Biochemist: Which surface of the target does this antibody Fv cover?

Structural biologist: The target is an ArsR family transcriptional regulator from Cyanophyceae. The Fv covers parts of its helices and strands and a connecting loop, where several glutamates lie beside a hydrophobic patch. All structures and effects here come from comparing computed predictions, not from measurements.

Biochemist: The target sequence is: MAIANSVPPEVLEQVAEYFNILSNPMRLQILNLLGEGEKCVQELVEITQTSQANVSKHLKIMLQGGIINRRPEGTSAYYYIEDSLIFDLSHLVCNHLAEKMEKQALKFRNITLAQQKNK

The starting heavy (HC) and light (LC) chains, each numbered sequentially, are: VH: QVQLVQSGAEVKKPGASVKVSCKASGYDFHNFAIHWVRQAPGQGLEWMGRINVGWNEAKYAPRLQDRVTMTRDTSTSTVYMELSSLRSEDTAVYYCARDGRAPEPALGYWGQGTTVTVSS VL: DVVMTQSPLSLPVTLGQPASISCKSSQSLKDKSGRNLLNWFQQRPGQSPRRLIYEASNRVSGVPDRFSGSGSGTDFTLKISRVEAEDVGVYYCMQNYEDSYTFGQGTRLEIK

Modelled complex:
Amino acid sequence: MAIANSVPPEVLEQVAEYFNILSNPMRLQILNLLGEGEKCVQELVEITQTSQANVSKHLKIMLQGGIINRRPEGTSAYYYIEDSLIFDLSHLVCNHLAEKMEKQALKFRNITLAQQKNK
Amino acid sequence: QVQLVQSGAEVKKPGASVKVSCKASGYDFHNFAIHWVRQAPGQGLEWMGRINVGWNEAKYAPRLQDRVTMTRDTSTSTVYMELSSLRSEDTAVYYCARDGRAPEPALGYWGQGTTVTVSS
Amino acid sequence: DVVMTQSPLSLPVTLGQPASISCKSSQSLKDKSGRNLLNWFQQRPGQSPRRLIYEASNRVSGVPDRFSGSGSGTDFTLKISRVEAEDVGVYYCMQNYEDSYTFGQGTRLEIK
Repeated sequence: MAIANSVPPEVLEQVAEYFNILSNPMRLQILNLLGEGEKCVQELVEITQTSQANVSKHLKIMLQGGIINRRPEGTSAYYYIEDSLIFDLSHLVCNHLAEKMEKQALKFRNITLAQQKNK
Repeated sequence: QVQLVQSGAEVKKPGASVKVSCKASGYDFHNFAIHWVRQAPGQGLEWMGRINVGWNEAKYAPRLQDRVTMTRDTSTSTVYMELSSLRSEDTAVYYCARDGRAPEPALGYWGQGTTVTVSS
Repeated sequence: DVVMTQSPLSLPVTLGQPASISCKSSQSLKDKSGRNLLNWFQQRPGQSPRRLIYEASNRVSGVPDRFSGSGSGTDFTLKISRVEAEDVGVYYCMQNYEDSYTFGQGTRLEIK
């Protein structure tokens, strides 16, 4: 996406809000779980080991942002990932961070080996 | 409607590899895992593993994890199962299956099966 | 691994009579919410398996009401109240309690 002069300001606000929704570790954990299949609030509470109020708050944020949706089933609602871009973004970001961490770990090894050599 | 259409029958020699495809249609490919189950002649069903299509993450049965690989191609809505170092006991019909929708999870939809024969 | 044991392995039945198949698991299949994560599948001759029952007792949509499942924890039963010719095939229980699913050995149902 071109962020420069060709993008209207209101589109930039929507893009910023999209990333703001993703900038929370609990919401990322919930998305990871929903990627494994539809889940109701009770299942998410059991897996995340946090309060129902906290889970419901994060689900509401993601639902209002169009990231997830829900399907009623009896007295329960089952949540699922609506926006399939989430999977592509997660793959890209996680792969990049993994490569960066490998490079940083290698640098620490090289520094440690150099220090041992000077002893 | 949900459909899983598998590739055709294969005949292989011991030590070779086989790659079976499973083309999915009628649903959002990213939102459901695809499982692989095999059935040797006259034998029961054996779960081989599953791939989470969205995360591109697989889990394999411990007995097979050193020889099985599951992958997917989102542009063709296709999942692949590859089994290496084939033995005669790998002769079987191989099925792909998709999880059902909640509350009816687990292996709700099945492909037609692919016969793999391993013989010298 | 959870071991699933079916009995009998062969079940000849007279047309119109009831049939009963047992499945036992090596550990409880009951989750924290009390659901029993046990499924029953039917495989007709020459066909792919088809799911009949989920969560031990819930009939999948479109499955005839002559099929019923029961049981809890480690002991489960599939019953067919009146066996019809189309019921010929092999029946499997399967647990989805763990991420690595396991099937019973299968019960071959045949008409006498």

What do HC Gly54Ala and Trp55Arg do in CDR-H2?

Structural biologist: They are predicted to diminish binding greatly. HC Trp55 originally lies against target Leu31, Asn32, Gly35, Phe87 and Ser90, while HC Gly54 grazes target Phe87. Arginine may suit that partly hydrophobic patch poorly, but the variant cannot be placed reliably, so its contacts are unknown.

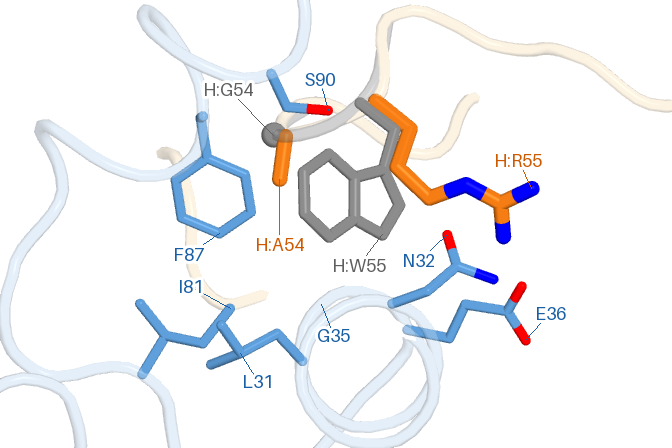
HC Gly54Ala and Trp55Arg overlaid on the earlier pose near target Asn32 and Phe87, with old side chains gray, new ones orange and target residues blue. Only one of the repeated predictions is pictured each time, with dashes for its possible hydrogen bonds; the text goes by what most predictions agree on, which may be fewer bonds.

Biochemist: What about HC His30Phe with Gly54Leu?

Structural biologist: The modelled interaction stays about the same. In CDR-H1, Phe30 keeps histidine's contact with target Phe87 but loses Ser84. HC Leu54 reaches target Gly35, Ile81, Ile86 and Phe87, yet the pose shifts and HC Asn52 and Trp55 lose hydrogen bonds. Gains and losses may cancel, and the start remains the current lead.

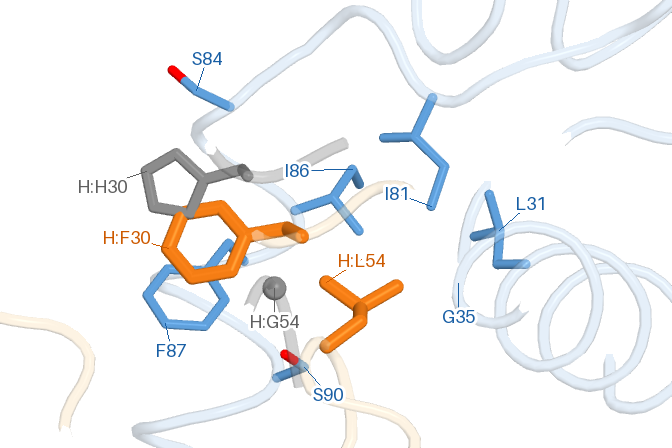
HC His30Phe and Gly54Leu near target Ile81, Ser84, Ile86 and Phe87.

Biochemist: And HC Pro105Arg, in CDR-H3?

Structural biologist: The modelled interaction gets stronger, making this the current lead. Proline has no consistent target contact, whereas arginine forms a salt bridge with target Glu43 and a hydrogen bond to the Glu38 backbone. Its length and positive charge probably suit this acidic area.

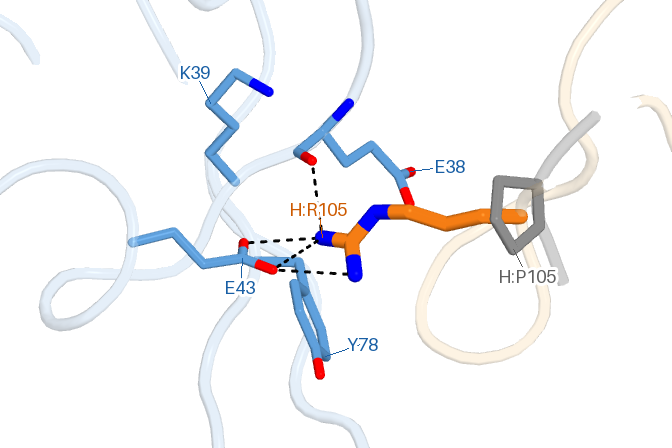
HC Pro105Arg near target Glu38 and Glu43.

Biochemist: How does HC His30Asp compare with that?

Structural biologist: Predicted binding is essentially unchanged, so the replacement is not kept. Aspartate still touches target Phe87 but gives up Ser84, suggesting that histidine's contact with that serine contributes little.

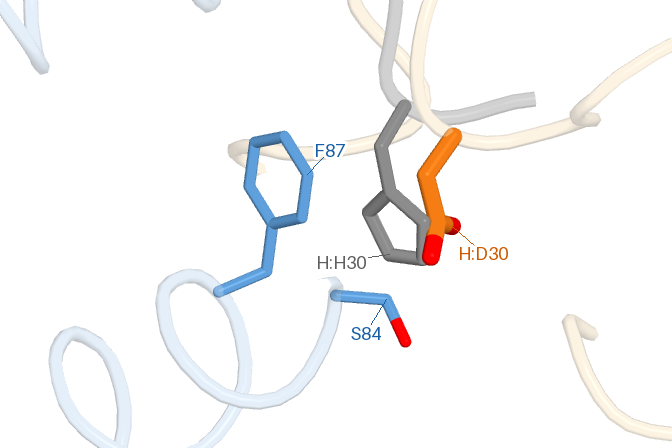
HC His30Asp beside target Ser84 and Phe87.

Biochemist: What happens with HC Ala33Tyr and Arg101Glu?

Structural biologist: The modelled interaction gets weaker. In CDR-H1, Tyr33 still touches target Glu36 but lacks alanine's backbone hydrogen bonds to Gly35 and Glu36. In CDR-H3, Glu101 loses arginine's salt bridge to target Glu38 and only skims Glu38 and Arg71. Either loss could be responsible.

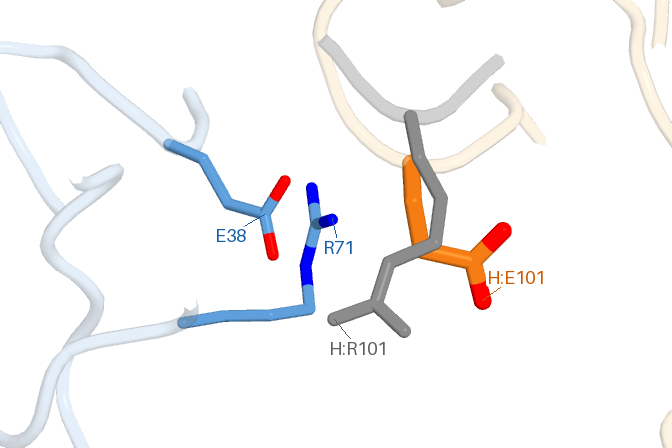
HC Arg101Glu near target Glu38 and Arg71.

Biochemist: And HC Arg101Ser with Arg105Tyr?

Structural biologist: That pair is predicted to diminish binding. The short HC Ser101 hardly reaches target Glu38 or Arg71. HC Tyr105 keeps the bond to the target's Glu38 backbone but offers Glu43 a hydrogen bond in place of a salt bridge. Neutral groups seem a poorer match for these carboxylates.

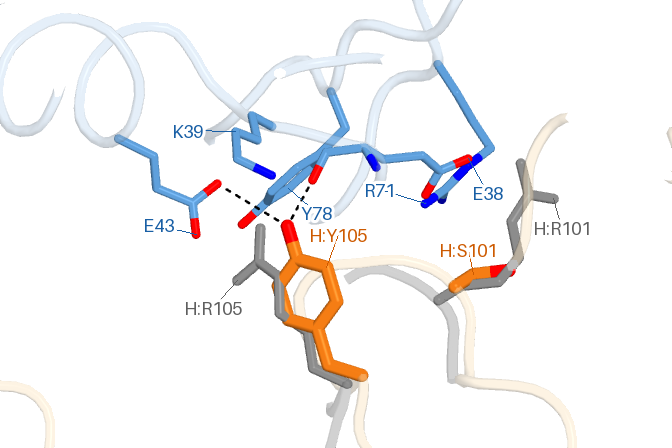
HC Arg101Ser and Arg105Tyr near target Glu38, Glu43 and Arg71.

Biochemist: What do HC His30Arg and Asn52Tyr give?

Structural biologist: A stronger modelled interaction, so both enter the current lead. HC Arg30 stays against target Phe87, hydrogen-bonds to Ser84 and adds a salt bridge with Asp88. In CDR-H2, Tyr52 rests against target Glu36 without asparagine's hydrogen bonds, while HC Trp55 regains its bond to the target's Asn32 backbone and reaches Ile81. Neither replacement can take sole credit.

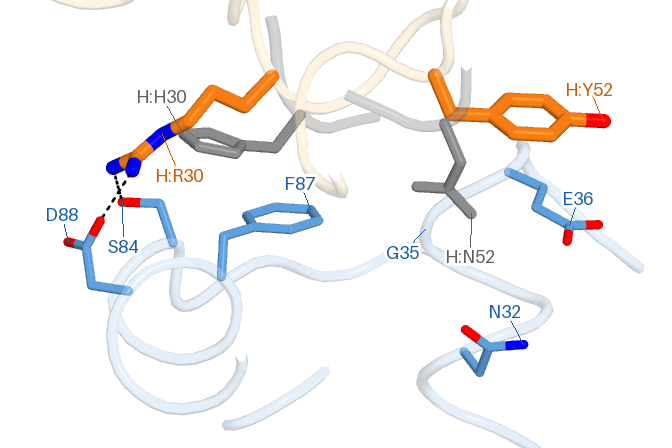
HC His30Arg and Asn52Tyr near target Glu36, Ser84, Phe87 and Asp88.

Biochemist: How about HC Arg101Glu with Pro103Val?

Structural biologist: The modelled interaction gets much weaker. HC Glu101 touches target Arg71 but loses the Glu38 salt bridge. HC Val103 retains proline's contact with target Tyr78 but not Glu73, and HC Ala102 loses its backbone hydrogen bond to target Arg71. Reversing a charge while removing a rigid proline may unsettle CDR-H3.

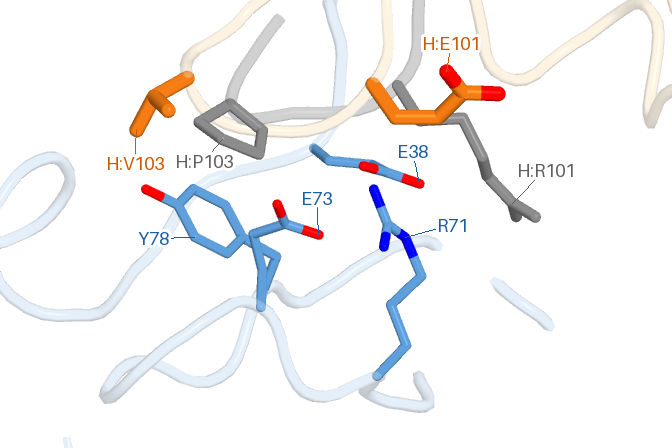
HC Arg101Glu and Pro103Val near target Glu38, Arg71, Glu73 and Tyr78.

Biochemist: What follows from HC Tyr52Asn and Asn56Gly?

Structural biologist: Binding is predicted to diminish. HC Asn52 still touches target Glu36 and adds hydrogen bonds to Asn32, while HC Gly56 loses a glancing contact with target His91. HC Gly54 also loses its backbone bond to that histidine, and HC Trp55 leaves target Ile81. These losses may outweigh the new bonds.

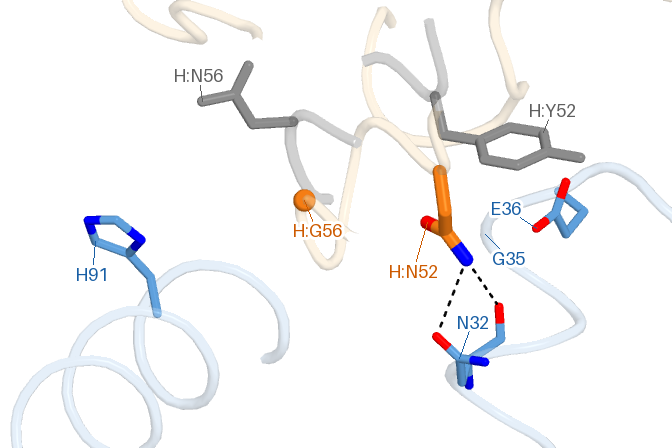
HC Tyr52Asn and Asn56Gly near target Asn32, Glu36 and His91.

Biochemist: And HC Trp55Gly alone?

Structural biologist: It weakens the modelled interaction. Tryptophan spans target Leu31, Asn32, Gly35, Ile81, Phe87 and Ser90 and hydrogen-bonds to the Asn32 backbone; glycine merely brushes Phe87. The indole probably fits because it combines a broad nonpolar face with a hydrogen-bond donor.

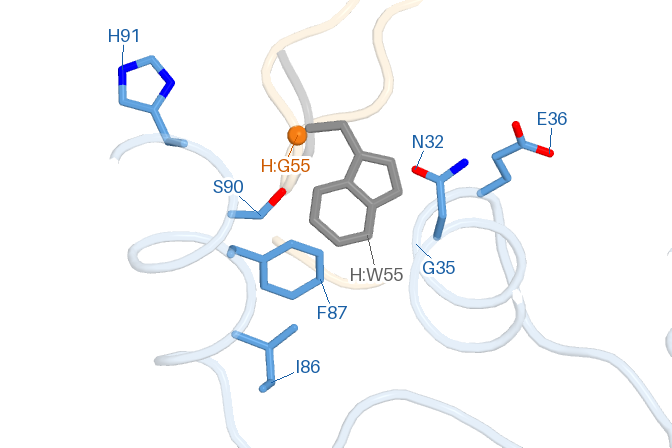
HC Trp55Gly near target Asn32, Gly35, Phe87 and Ser90.

Biochemist: What about LC Ser33Leu with Ser100Pro?

Structural biologist: Together they are predicted to boost binding, and both join the current lead. In CDR-L1, Leu33 trades serine's hydrogen bond to target Glu46 for contact with Gln42 and Glu43, perhaps along their nonpolar stems. LC Lys32 also gains contact with target Glu46. Position 100, in CDR-L3, has no lasting target contact either way, so contacts cannot explain any part it plays.

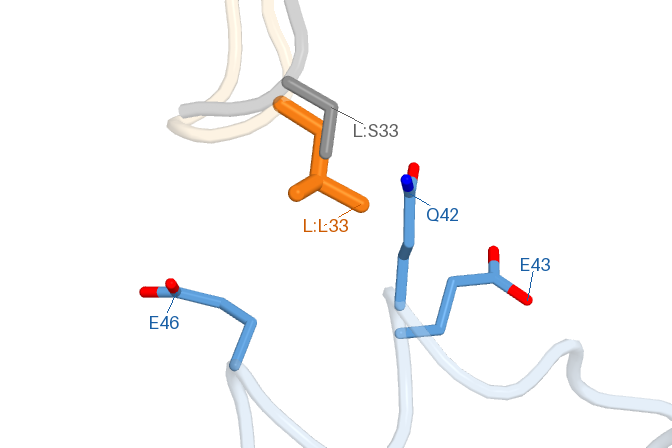
LC Ser33Leu beside target Gln42, Glu43 and Glu46.

Biochemist: How does HC Tyr52Arg fare?

Structural biologist: The modelled interaction gets weaker. Arginine keeps tyrosine's contact with target Glu36, adds a salt bridge to it and hydrogen-bonds to Asn32. Those contacts look favorable and do not explain the result.

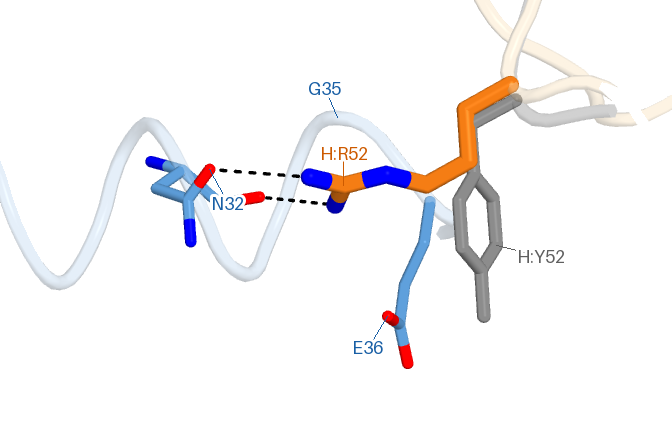
HC Tyr52Arg near target Asn32, Gly35 and Glu36.

Biochemist: And HC Tyr52Asn combined with LC Leu33Tyr?

Structural biologist: This variant is predicted to diminish binding sharply. HC Asn52 exchanges contact with target Glu36 for a hydrogen bond to the Gly35 backbone. LC Tyr33 meets target Glu43 and Glu46 rather than Gln42 and Glu43, and LC Arg35 no longer nestles against target Glu43. The fit may suffer at both sites.

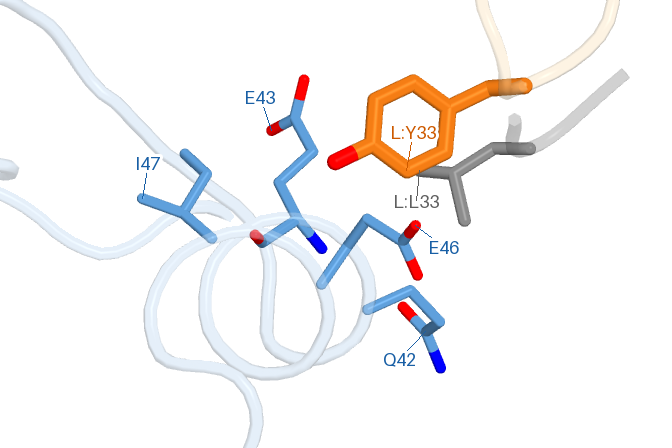
LC Leu33Tyr near target Gln42, Glu43 and Glu46.

Biochemist: What does LC Leu33Trp do by itself?

Structural biologist: It makes the modelled interaction weaker. Tryptophan keeps leucine's contacts with target Gln42 and Glu43 and adds Glu46, but LC Arg35 again loses its close fit against target Glu43. A bulky ring may crowd that neighboring arginine.

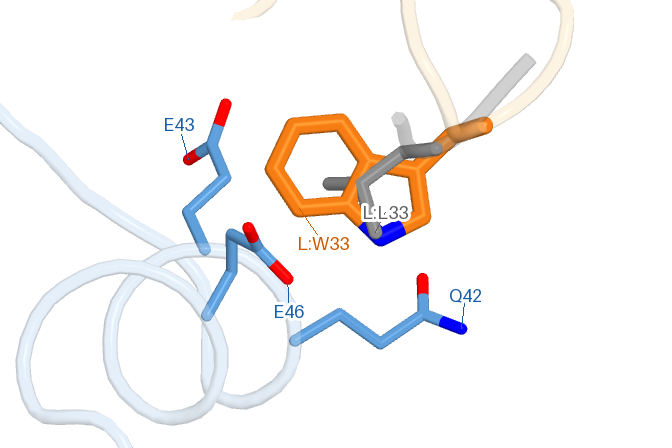
LC Leu33Trp beside target Gln42, Glu43 and Glu46.

Biochemist: And HC Gly54Arg with Pro103Val?

Structural biologist: The modelled interaction becomes far weaker. In the current lead, HC Gly54 lightly touches target Phe87 and His91, and HC Pro103 sits against target Glu73 and Tyr78. The variant has no trustworthy placement, so its contacts and the cause remain uncertain.

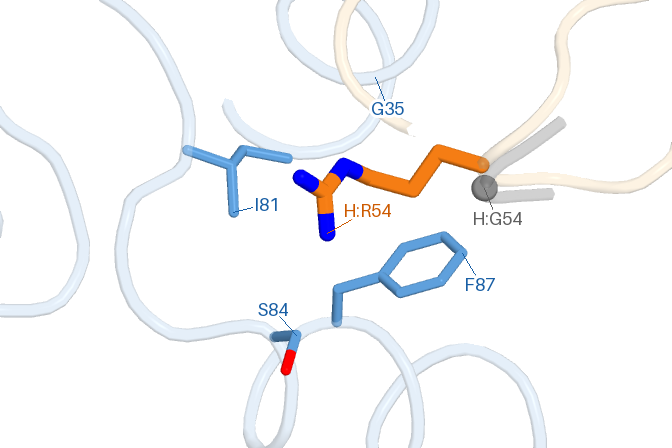
HC Gly54Arg near target Gly35, Ile81, Ser84 and Phe87.

Biochemist: Which design comes out best overall?

Structural biologist: The one carrying HC His30Arg, Asn52Tyr and Pro105Arg with LC Ser33Leu and Ser100Pro. Its modelled interaction is far stronger than the start's, and its interface is predicted with confidence.

Its sequence is: VH: QVQLVQSGAEVKKPGASVKVSCKASGYDFRNFAIHWVRQAPGQGLEWMGRIYVGWNEAKYAPRLQDRVTMTRDTSTSTVYMELSSLRSEDTAVYYCARDGRAPERALGYWGQGTTVTVSS VL: DVVMTQSPLSLPVTLGQPASISCKSSQSLKDKLGRNLLNWFQQRPGQSPRRLIYEASNRVSGVPDRFSGSGSGTDFTLKISRVEAEDVGVYYCMQNYEDPYTFGQGTRLEIK

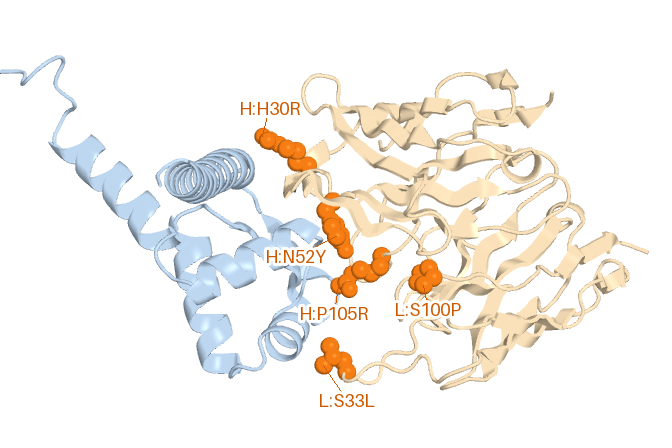
The final complex, with the target pale blue, the binder pale orange and side chains that differ from the start as orange spheres.

Biochemist: So what does this target want from a binder?

Structural biologist: The predictions favor long, positive side chains facing its acidic residues: HC Arg30 at target Asp88, HC Arg101 at target Glu38, HC Arg105 and LC Arg35 at target Glu43, and LC Lys32 at target Glu46. They also favor HC Trp55 across the hydrophobic patch, HC Tyr52 against target Glu36, HC Pro103 against target Glu73 and Tyr78, and a medium-sized aliphatic residue at LC position 33. Several of these preferences rest only on paired replacements or on contacts.

They argue against removing HC Trp55, placing large rings at LC position 33 and, less certainly, dropping the positive charge at HC position 101. Arginine is also disfavored at HC position 52, where an extra salt bridge comes with weaker predicted binding, so matching charges is not enough by itself.